Interviewer: What surface does the binder cover? The target is a bacterial DUF5678 domain-containing protein: MYKTKFSNDEYFRKNFTELVNKYGGLWIAIAGGKKVMVGPKHMLSEMFKKARKKFPGDTPLISPIPKKEEIQCIL

The starting design is a 90-residue minibinder: NSAEFLKYYFLMTKFLQPVMKVINKVEDEDFSDETLDKAFDIAIDAADYYFKSNGKINLKEALKEVLKKLSKVFKEGESALESALESLEQ

This is the structural model for those sequences.
Amino acid sequence: MYKTKFSNDEYFRKNFTELVNKYGGLWIAIAGGKKVMVGPKHMLSEMFKKARKKFPGDTPLISPIPKKEEIQCIL
Amino acid sequence: NSAEFLKYYFLMTKFLQPVMKVINKVEDEDFSDETLDKAFDIAIDAADYYFKSNGKINLKEALKEVLKKLSKVFKEGESALESALESLEQ
Repeated sequence: MYKTKFSNDEYFRKNFTELVNKYGGLWIAIAGGKKVMVGPKHMLSEMFKKARKKFPGDTPLISPIPKKEEIQCIL
Repeated sequence: NSAEFLKYYFLMTKFLQPVMKVINKVEDEDFSDETLDKAFDIAIDAADYYFKSNGKINLKEALKEVLKKLSKVFKEGESALESALESLEQ
């Protein structure tokens, strides 16, 4: 059985604008090339564990999502 | 678009992602929430320090310092964590 080659980095890069608009100021856990959980900083361990359980062969990507005003040059 | 986006993307892909890969490889056992929280705090604090250095800190040295702190949290040898990081680059 061949493993799917989705990159969690690619998900974050392709969806960055949407994540900023919807979830700026929060954190995201990405696994299996998909958004698994978004939450505040104090929930990171729960988010990591959830991502590992949902995609047990993958390394979760954990990243802060910047606020829209932190980017400055969106246009 | 902005320089801040590029710095943010670089931090995520070149610092946090490698650190997460090391944590995931060591985490074959169920770690407690407290252990993982400490590991994430170490990684986040180091990433913030590296980011604020604005390129004046060597990336490999910054990662080495993170691995040193993680070795205390996971009770793993520093060289074992470095080997785990290097094996993930293949």

Designer: Two binder helices cover a largely hydrophobic patch, running from target Phe12 and Phe16 across Leu61 and Ile62 to Phe48, with Lys49 and Arg52 at its edge. Every structure and outcome here is computed, not measured.

Interviewer: Would a binder with leucine in place of Phe5, methionine in place of Tyr8, lysine in place of Glu27 and valine in place of Ile44 bind better or worse?

Designer: Neither; it is predicted to be about the same. Position 27 loses its salt bridge to target Arg52, while Leu5 and Met8 reach target Ile71 and Ile74, perhaps compensating. The start remains the template, our best design so far.

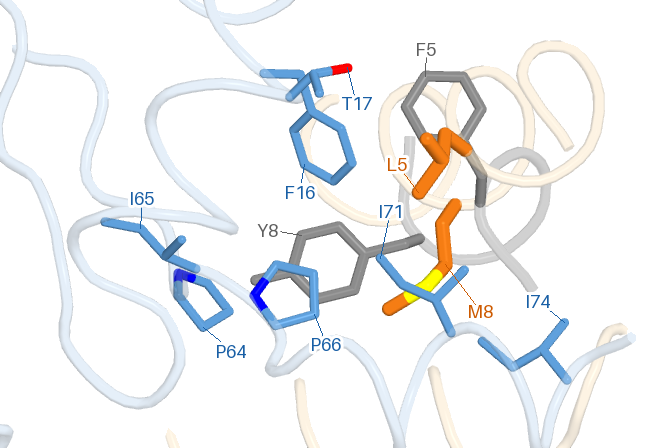
Methionine in place of Tyr8 and leucine in place of Phe5, by target Phe16 and Pro66; old side chains are gray, new orange, target residues blue. The close-ups each come from a single predicted structure, whose polar contacts are dashed; some don't hold up in repeat predictions, and the text doesn't count them.

Interviewer: Do methionine in place of Tyr8, leucine in place of Met12, tyrosine in place of Asp28 and isoleucine in place of Leu36 improve complementarity?

Designer: No, predicted binding worsens. The binder shifts, its position 8 leaving target Phe16 and Pro66, position 12 leaving target Phe12 and Leu61, and position 36 leaving target Phe48. Lost hydrophobic packing probably matters.

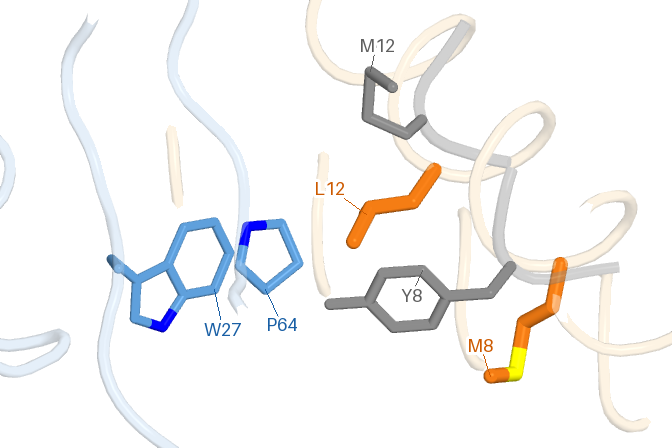
Binder Met8 and Leu12 with target Trp27 and Pro64, the old binder overlaid on the new pose.

Interviewer: Claim: alanine in place of both Ser2 and Asn24 makes a better binder. Agree?

Designer: Disagree; it is modelled as about equal. Binder Asn24's hydrogen bonds to target Arg52 and Thr59 vanish, so they seem dispensable, though the pose also shifts.

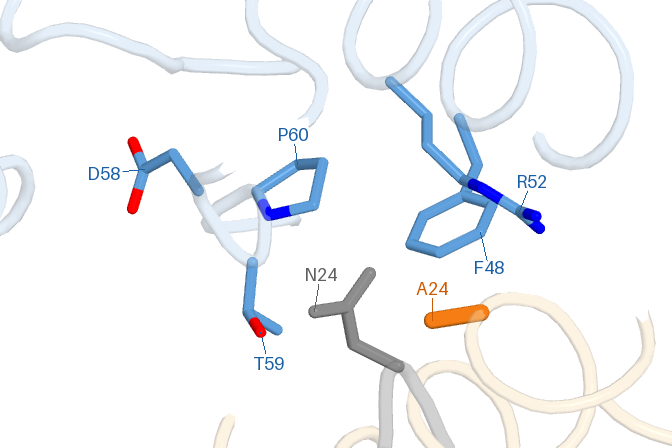
Alanine in place of Asn24, by target Phe48, Arg52 and Thr59.

Interviewer: Does affinity improve with glutamine in place of Asn1, isoleucine in place of Leu16, arginine in place of Gln17 and tyrosine in place of Phe40?

Designer: No, predicted affinity drops, and no reliable complex emerges. Binder Phe40 lies against target Leu44, Ser45 and Phe48, where burying an added hydroxyl could be costly.

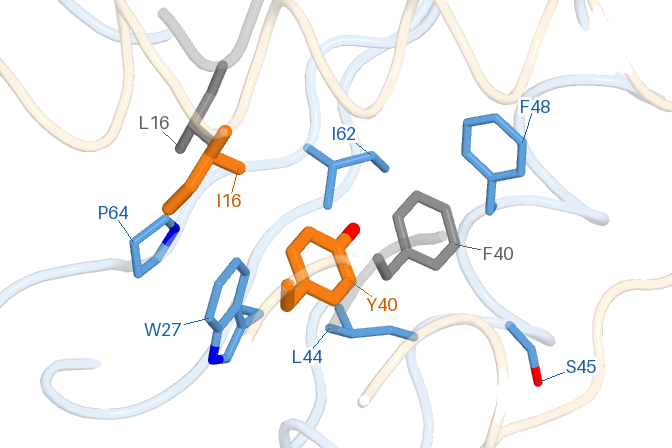
New binder Tyr40 and Ile16, with target Leu44, Phe48 and Ile62.

Interviewer: Do leucine in place of Phe5, phenylalanine in place of Tyr8, valine in place of Leu16 and tryptophan in place of Phe40 make a better or worse binder?

Designer: A worse one, by prediction. Binder Trp40 hydrogen-bonds to target Ser45, but the pose moves and binder Phe8 loses hold of target Phe16 and Pro66. The bulkier tryptophan may contribute to that displacement.

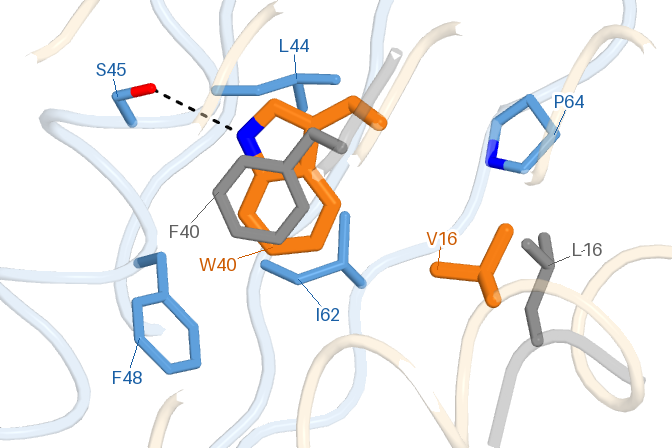
New binder Trp40 and Val16, with target Ser45, Phe48 and Ile62.

Interviewer: Should we avoid valine in place of both Met20 and Ile44, glycine in place of Asp30 and tyrosine in place of Leu88?

Designer: No, they boost predicted binding, and this becomes the template. Binder Val20 keeps target Ile62 and adds Phe48, while binder Gln17 hydrogen-bonds to target Pro60's backbone. Compact valines may seat the helices closer, although Val44 gives up target Leu44. The other edits lie outside the interface.

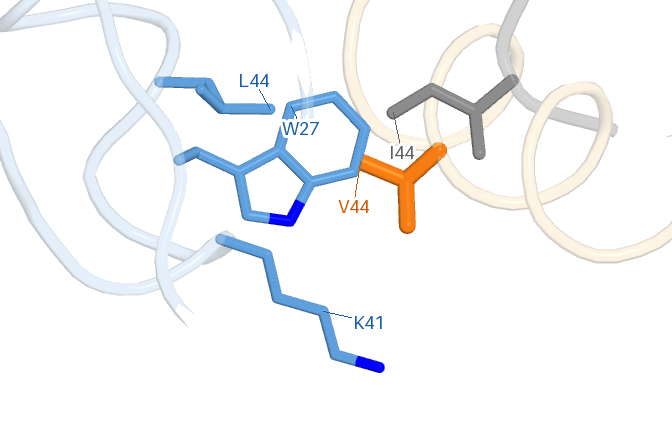
Valine in place of Ile44, by target Trp27, Lys41 and Leu44.

Interviewer: Would serine in place of Asn1, valine in place of Pro18, leucine in place of Phe40 and methionine in place of Ala43 give better or worse binding?

Designer: Better, the prediction says, so all carry forward. Binder Leu40 keeps target Leu44 and Ser45, and Met43 takes over the old ring's contact with target Ile62. The pose shifts, bringing binder Leu6 and Tyr9 onto target Phe16. No single edit can be credited.

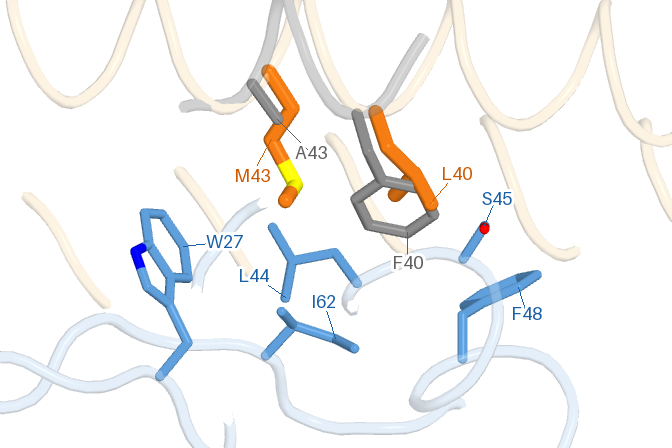
New binder Leu40 and Met43, with target Leu44, Ser45 and Ile62.

Interviewer: Does the fit improve with leucine in place of Ser2, methionine in place of Leu16, tryptophan in place of Met43 and glutamine in place of Val44?

Designer: No, predicted binding worsens greatly, and the placement is uncertain. Tryptophan may crowd target Ile62, and glutamine would bring a polar group against target Trp27.

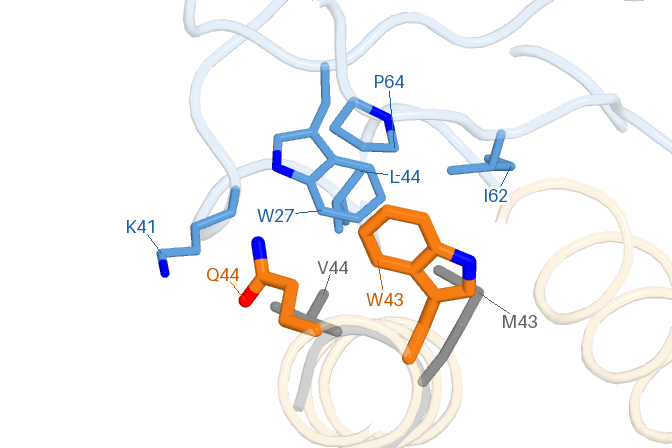
New binder Gln44 and Trp43, overlaid on the earlier pose, with target Trp27 and Ile62.

Interviewer: Claim: glutamine in place of Phe10, with tyrosine in place of both Val20 and Leu40, beats the template. Agree?

Designer: Disagree; it is predicted to bind far worse, without a dependable pose. The edits remove the ring covering target Phe12, Arg13 and Phe16, and the tyrosines may overfill their sites.

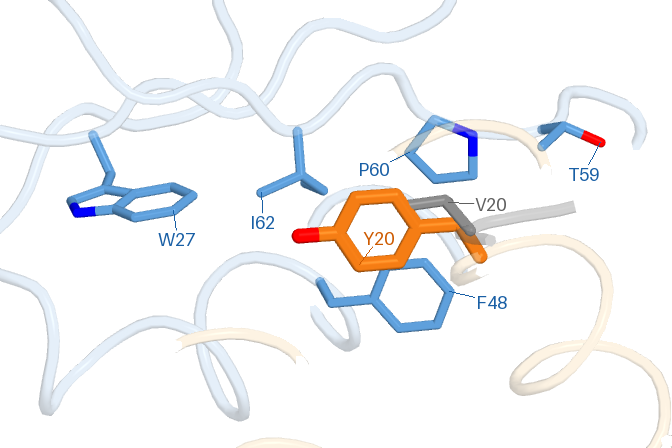
Tyrosine in place of Val20, by target Phe48, Pro60 and Ile62.

Interviewer: Does affinity rise with valine in place of Ser1, methionine in place of Ser2, tyrosine in place of Phe10 and tryptophan in place of Met12?

Designer: No, computed affinity falls sharply. Binder Tyr10 only grazes target Arg13, losing Phe12 and Phe16, so a hydroxyl may be unwelcome there. Binder Tyr9 also loses its hydrogen bonds.

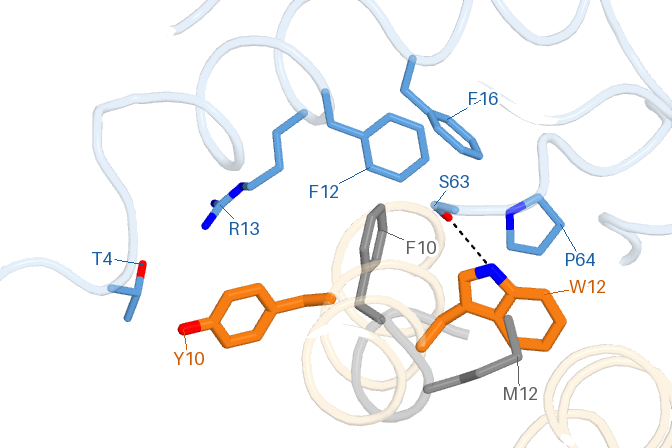
New binder Tyr10 and Trp12, with target Phe12, Arg13 and Pro64.

Interviewer: Is the binder better or worse with phenylalanine in place of Tyr9, alanine in place of Leu11 and glycine in place of Phe31?

Designer: Better by prediction, making it the template. Binder Phe9 gives up hydrogen bonds to target Ser63 and Pro64 but still nestles among target Phe12, Phe16, Pro64 and Pro66. Those bonds may not repay stripping water from the hydroxyl. The other edits could act indirectly.

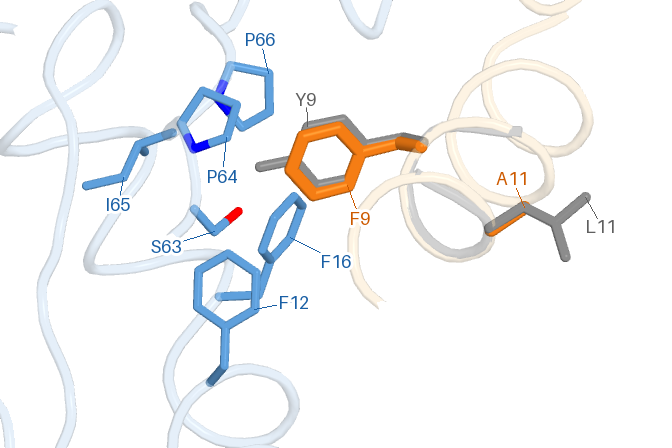
New binder Phe9 and Ala11, with target Phe12, Phe16 and Pro64.

Interviewer: Should we avoid proline in place of Phe10, arginine in place of Leu16, serine in place of Asn24 and isoleucine in place of Leu40?

Designer: Together, yes; predicted binding drops steeply, with no trustworthy pose. Proline tends to break helices, and arginine would put charge beside target Trp27 and Ile62.

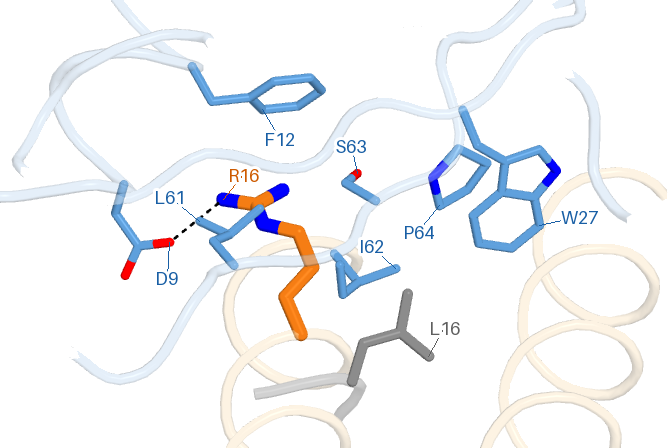
Arginine in place of Leu16, by target Trp27, Ile62 and Pro64.

Interviewer: Would asparagine in place of Leu16, alanine in place of Val20, aspartate in place of Asn24 and leucine in place of Asn54 bind better or worse?

Designer: Far worse, as modelled. Binder Asn16 gains a hydrogen bond to target Ile62's backbone, but Ala20 leaves target Pro60 and Ile62, and Asp24 leaves target Phe48. The new contacts apparently cannot replace that packing.

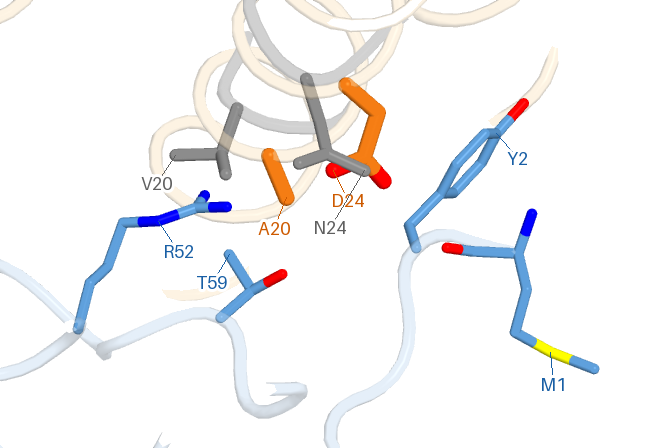
Binder Asp24 and Ala20 with target Arg52 and Thr59, the old binder overlaid on the new pose.

Interviewer: Do asparagine in place of Leu16 and valine in place of Leu63 improve complementarity?

Designer: No, predicted binding is much worse, and the docking is unresolved. Binder Leu16 only brushes target Trp27 and Ile62, yet that setting probably disfavors an amide. Binder Leu63 lies off the interface but might support the fold.

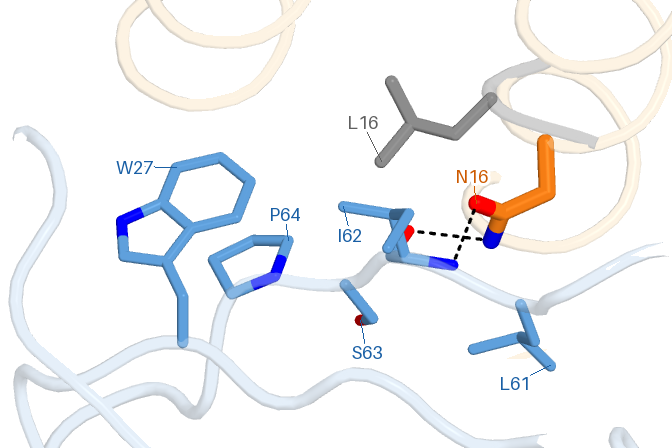
Asparagine in place of Leu16, by target Trp27, Ile62 and Ser63.

Interviewer: Claim: valine in place of Thr13 and glycine in place of Ala46 make a better binder. Agree?

Designer: Agree, it is predicted to bind better, and both carry forward. Swapping hydroxyl for methyl turns a glancing contact with target Phe12 into steady packing. That plausibly helps, though the trial cannot separate it from binder Gly46, away from the interface.

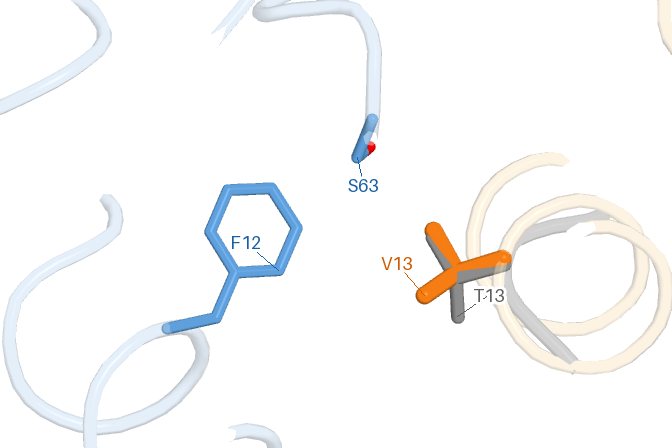
Valine in place of Thr13, by target Phe12 and Ser63.

Interviewer: Does affinity improve with asparagine in place of Ser1, aspartate in place of Asn24, methionine in place of Glu27 and glutamate in place of Asp37?

Designer: No, predicted affinity is steady, so the template stays. Binder Asp24 forms a salt bridge with target Arg52, perhaps offset as Met27 loosens from target Phe48 and position 37 loses its hydrogen bond to target Ser45.

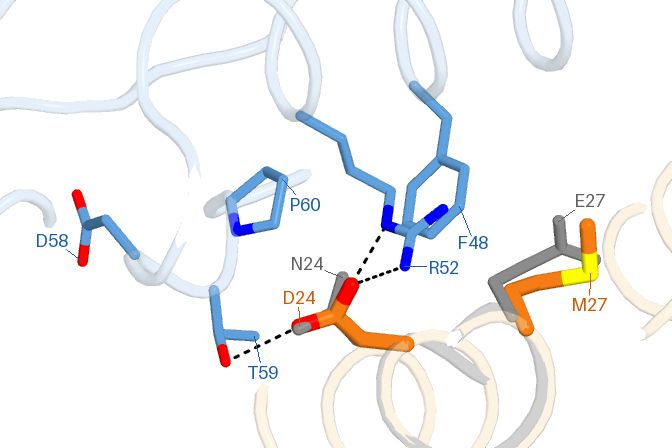
New binder Asp24 and Met27, with target Phe48, Arg52 and Thr59.

Interviewer: Do alanines in place of Asn24 and Val66 make a better or worse binder?

Designer: Neither; predicted binding stays comparable. Binder Ala24 rests against target Phe48 and Arg52 without the old hydrogen bonds, again suggesting they add little.

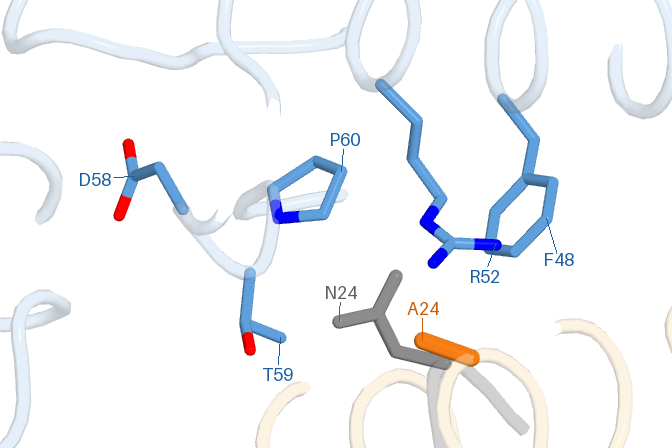
Alanine in place of Asn24, by target Phe48 and Arg52.

Interviewer: Should we avoid tyrosine in place of Phe9, isoleucine in place of Phe10, alanine in place of Val20 and aspartate in place of Asn24?

Designer: As a set, yes; expected binding drops. Binder Tyr9 regains its hydrogen bonds, but Ile10 loses target Phe12, Arg13 and Phe16, and Ala20 scarcely reaches target Phe48. The lost packing probably dominates.

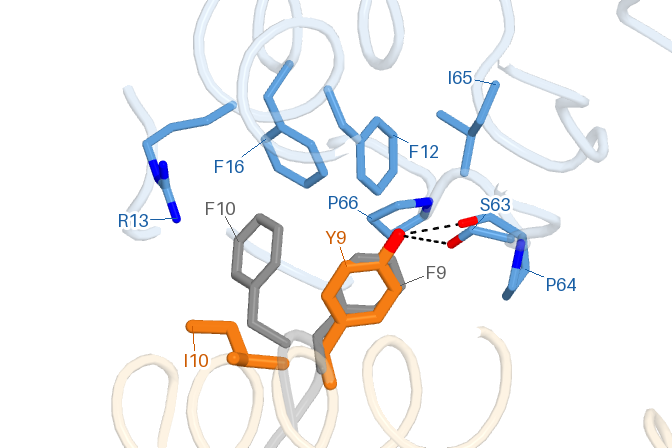
New binder Tyr9 and Ile10, with target Phe12, Phe16 and Ser63.

Interviewer: Would methionine in place of Phe9, histidine in place of Asp37 and alanine in place of Val44 bind better or worse?

Designer: Worse, by prediction. Binder Met9 misses target Pro64, and His37 touches target Ser45 without the hydrogen bond. Either loss could contribute.

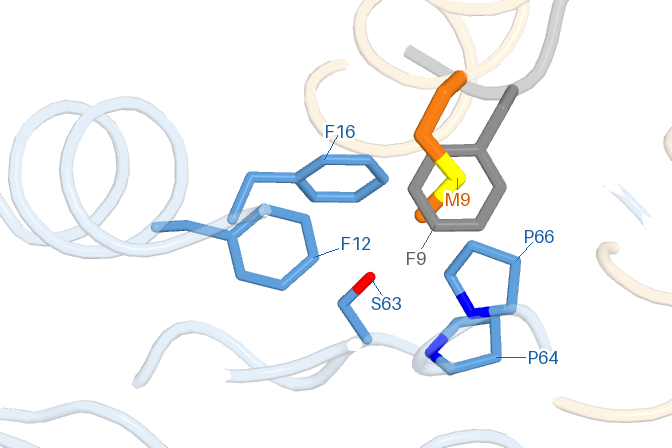
Methionine in place of Phe9, by target Phe12, Phe16 and Pro64.

Interviewer: Which design is best overall?

Designer: The template that gains Val13 and Gly46, predicted to bind far better than the start: SSAEFLKYFFAMVKFLQVVVKVINKVEDEGGSDETLDKALDIMVDGADYYFKSNGKINLKEALKEVLKKLSKVFKEGESALESALESYEQ

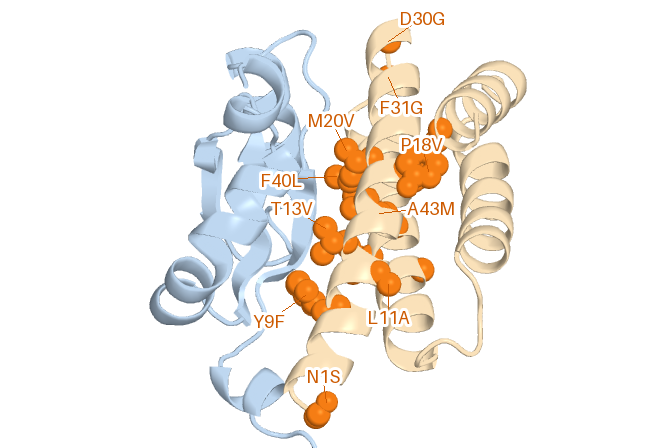
The final complex, target pale blue and binder pale orange, with side chains changed from the start as orange spheres.

Interviewer: What does this target want from a binder?

Designer: The predictions favor closely fitted hydrophobic side chains, though grouped edits blur individual credit. Binder Phe9, Phe10 and Val13 cover the patch around target Phe12 and Phe16. Binder Leu16 and Val20 suit the target's central strand, while binder Leu40 meets target Leu44 and binder Val44 meets target Trp27. At the rim, binder Asp28 and Asp33 pair with target Arg52 and Lys49, whereas hydrogen bonds from binder position 24 appear optional. On the binder, the predictions discourage replacing Phe10 or Leu16, alanine or tyrosine at position 20, and tyrosine or tryptophan at position 40.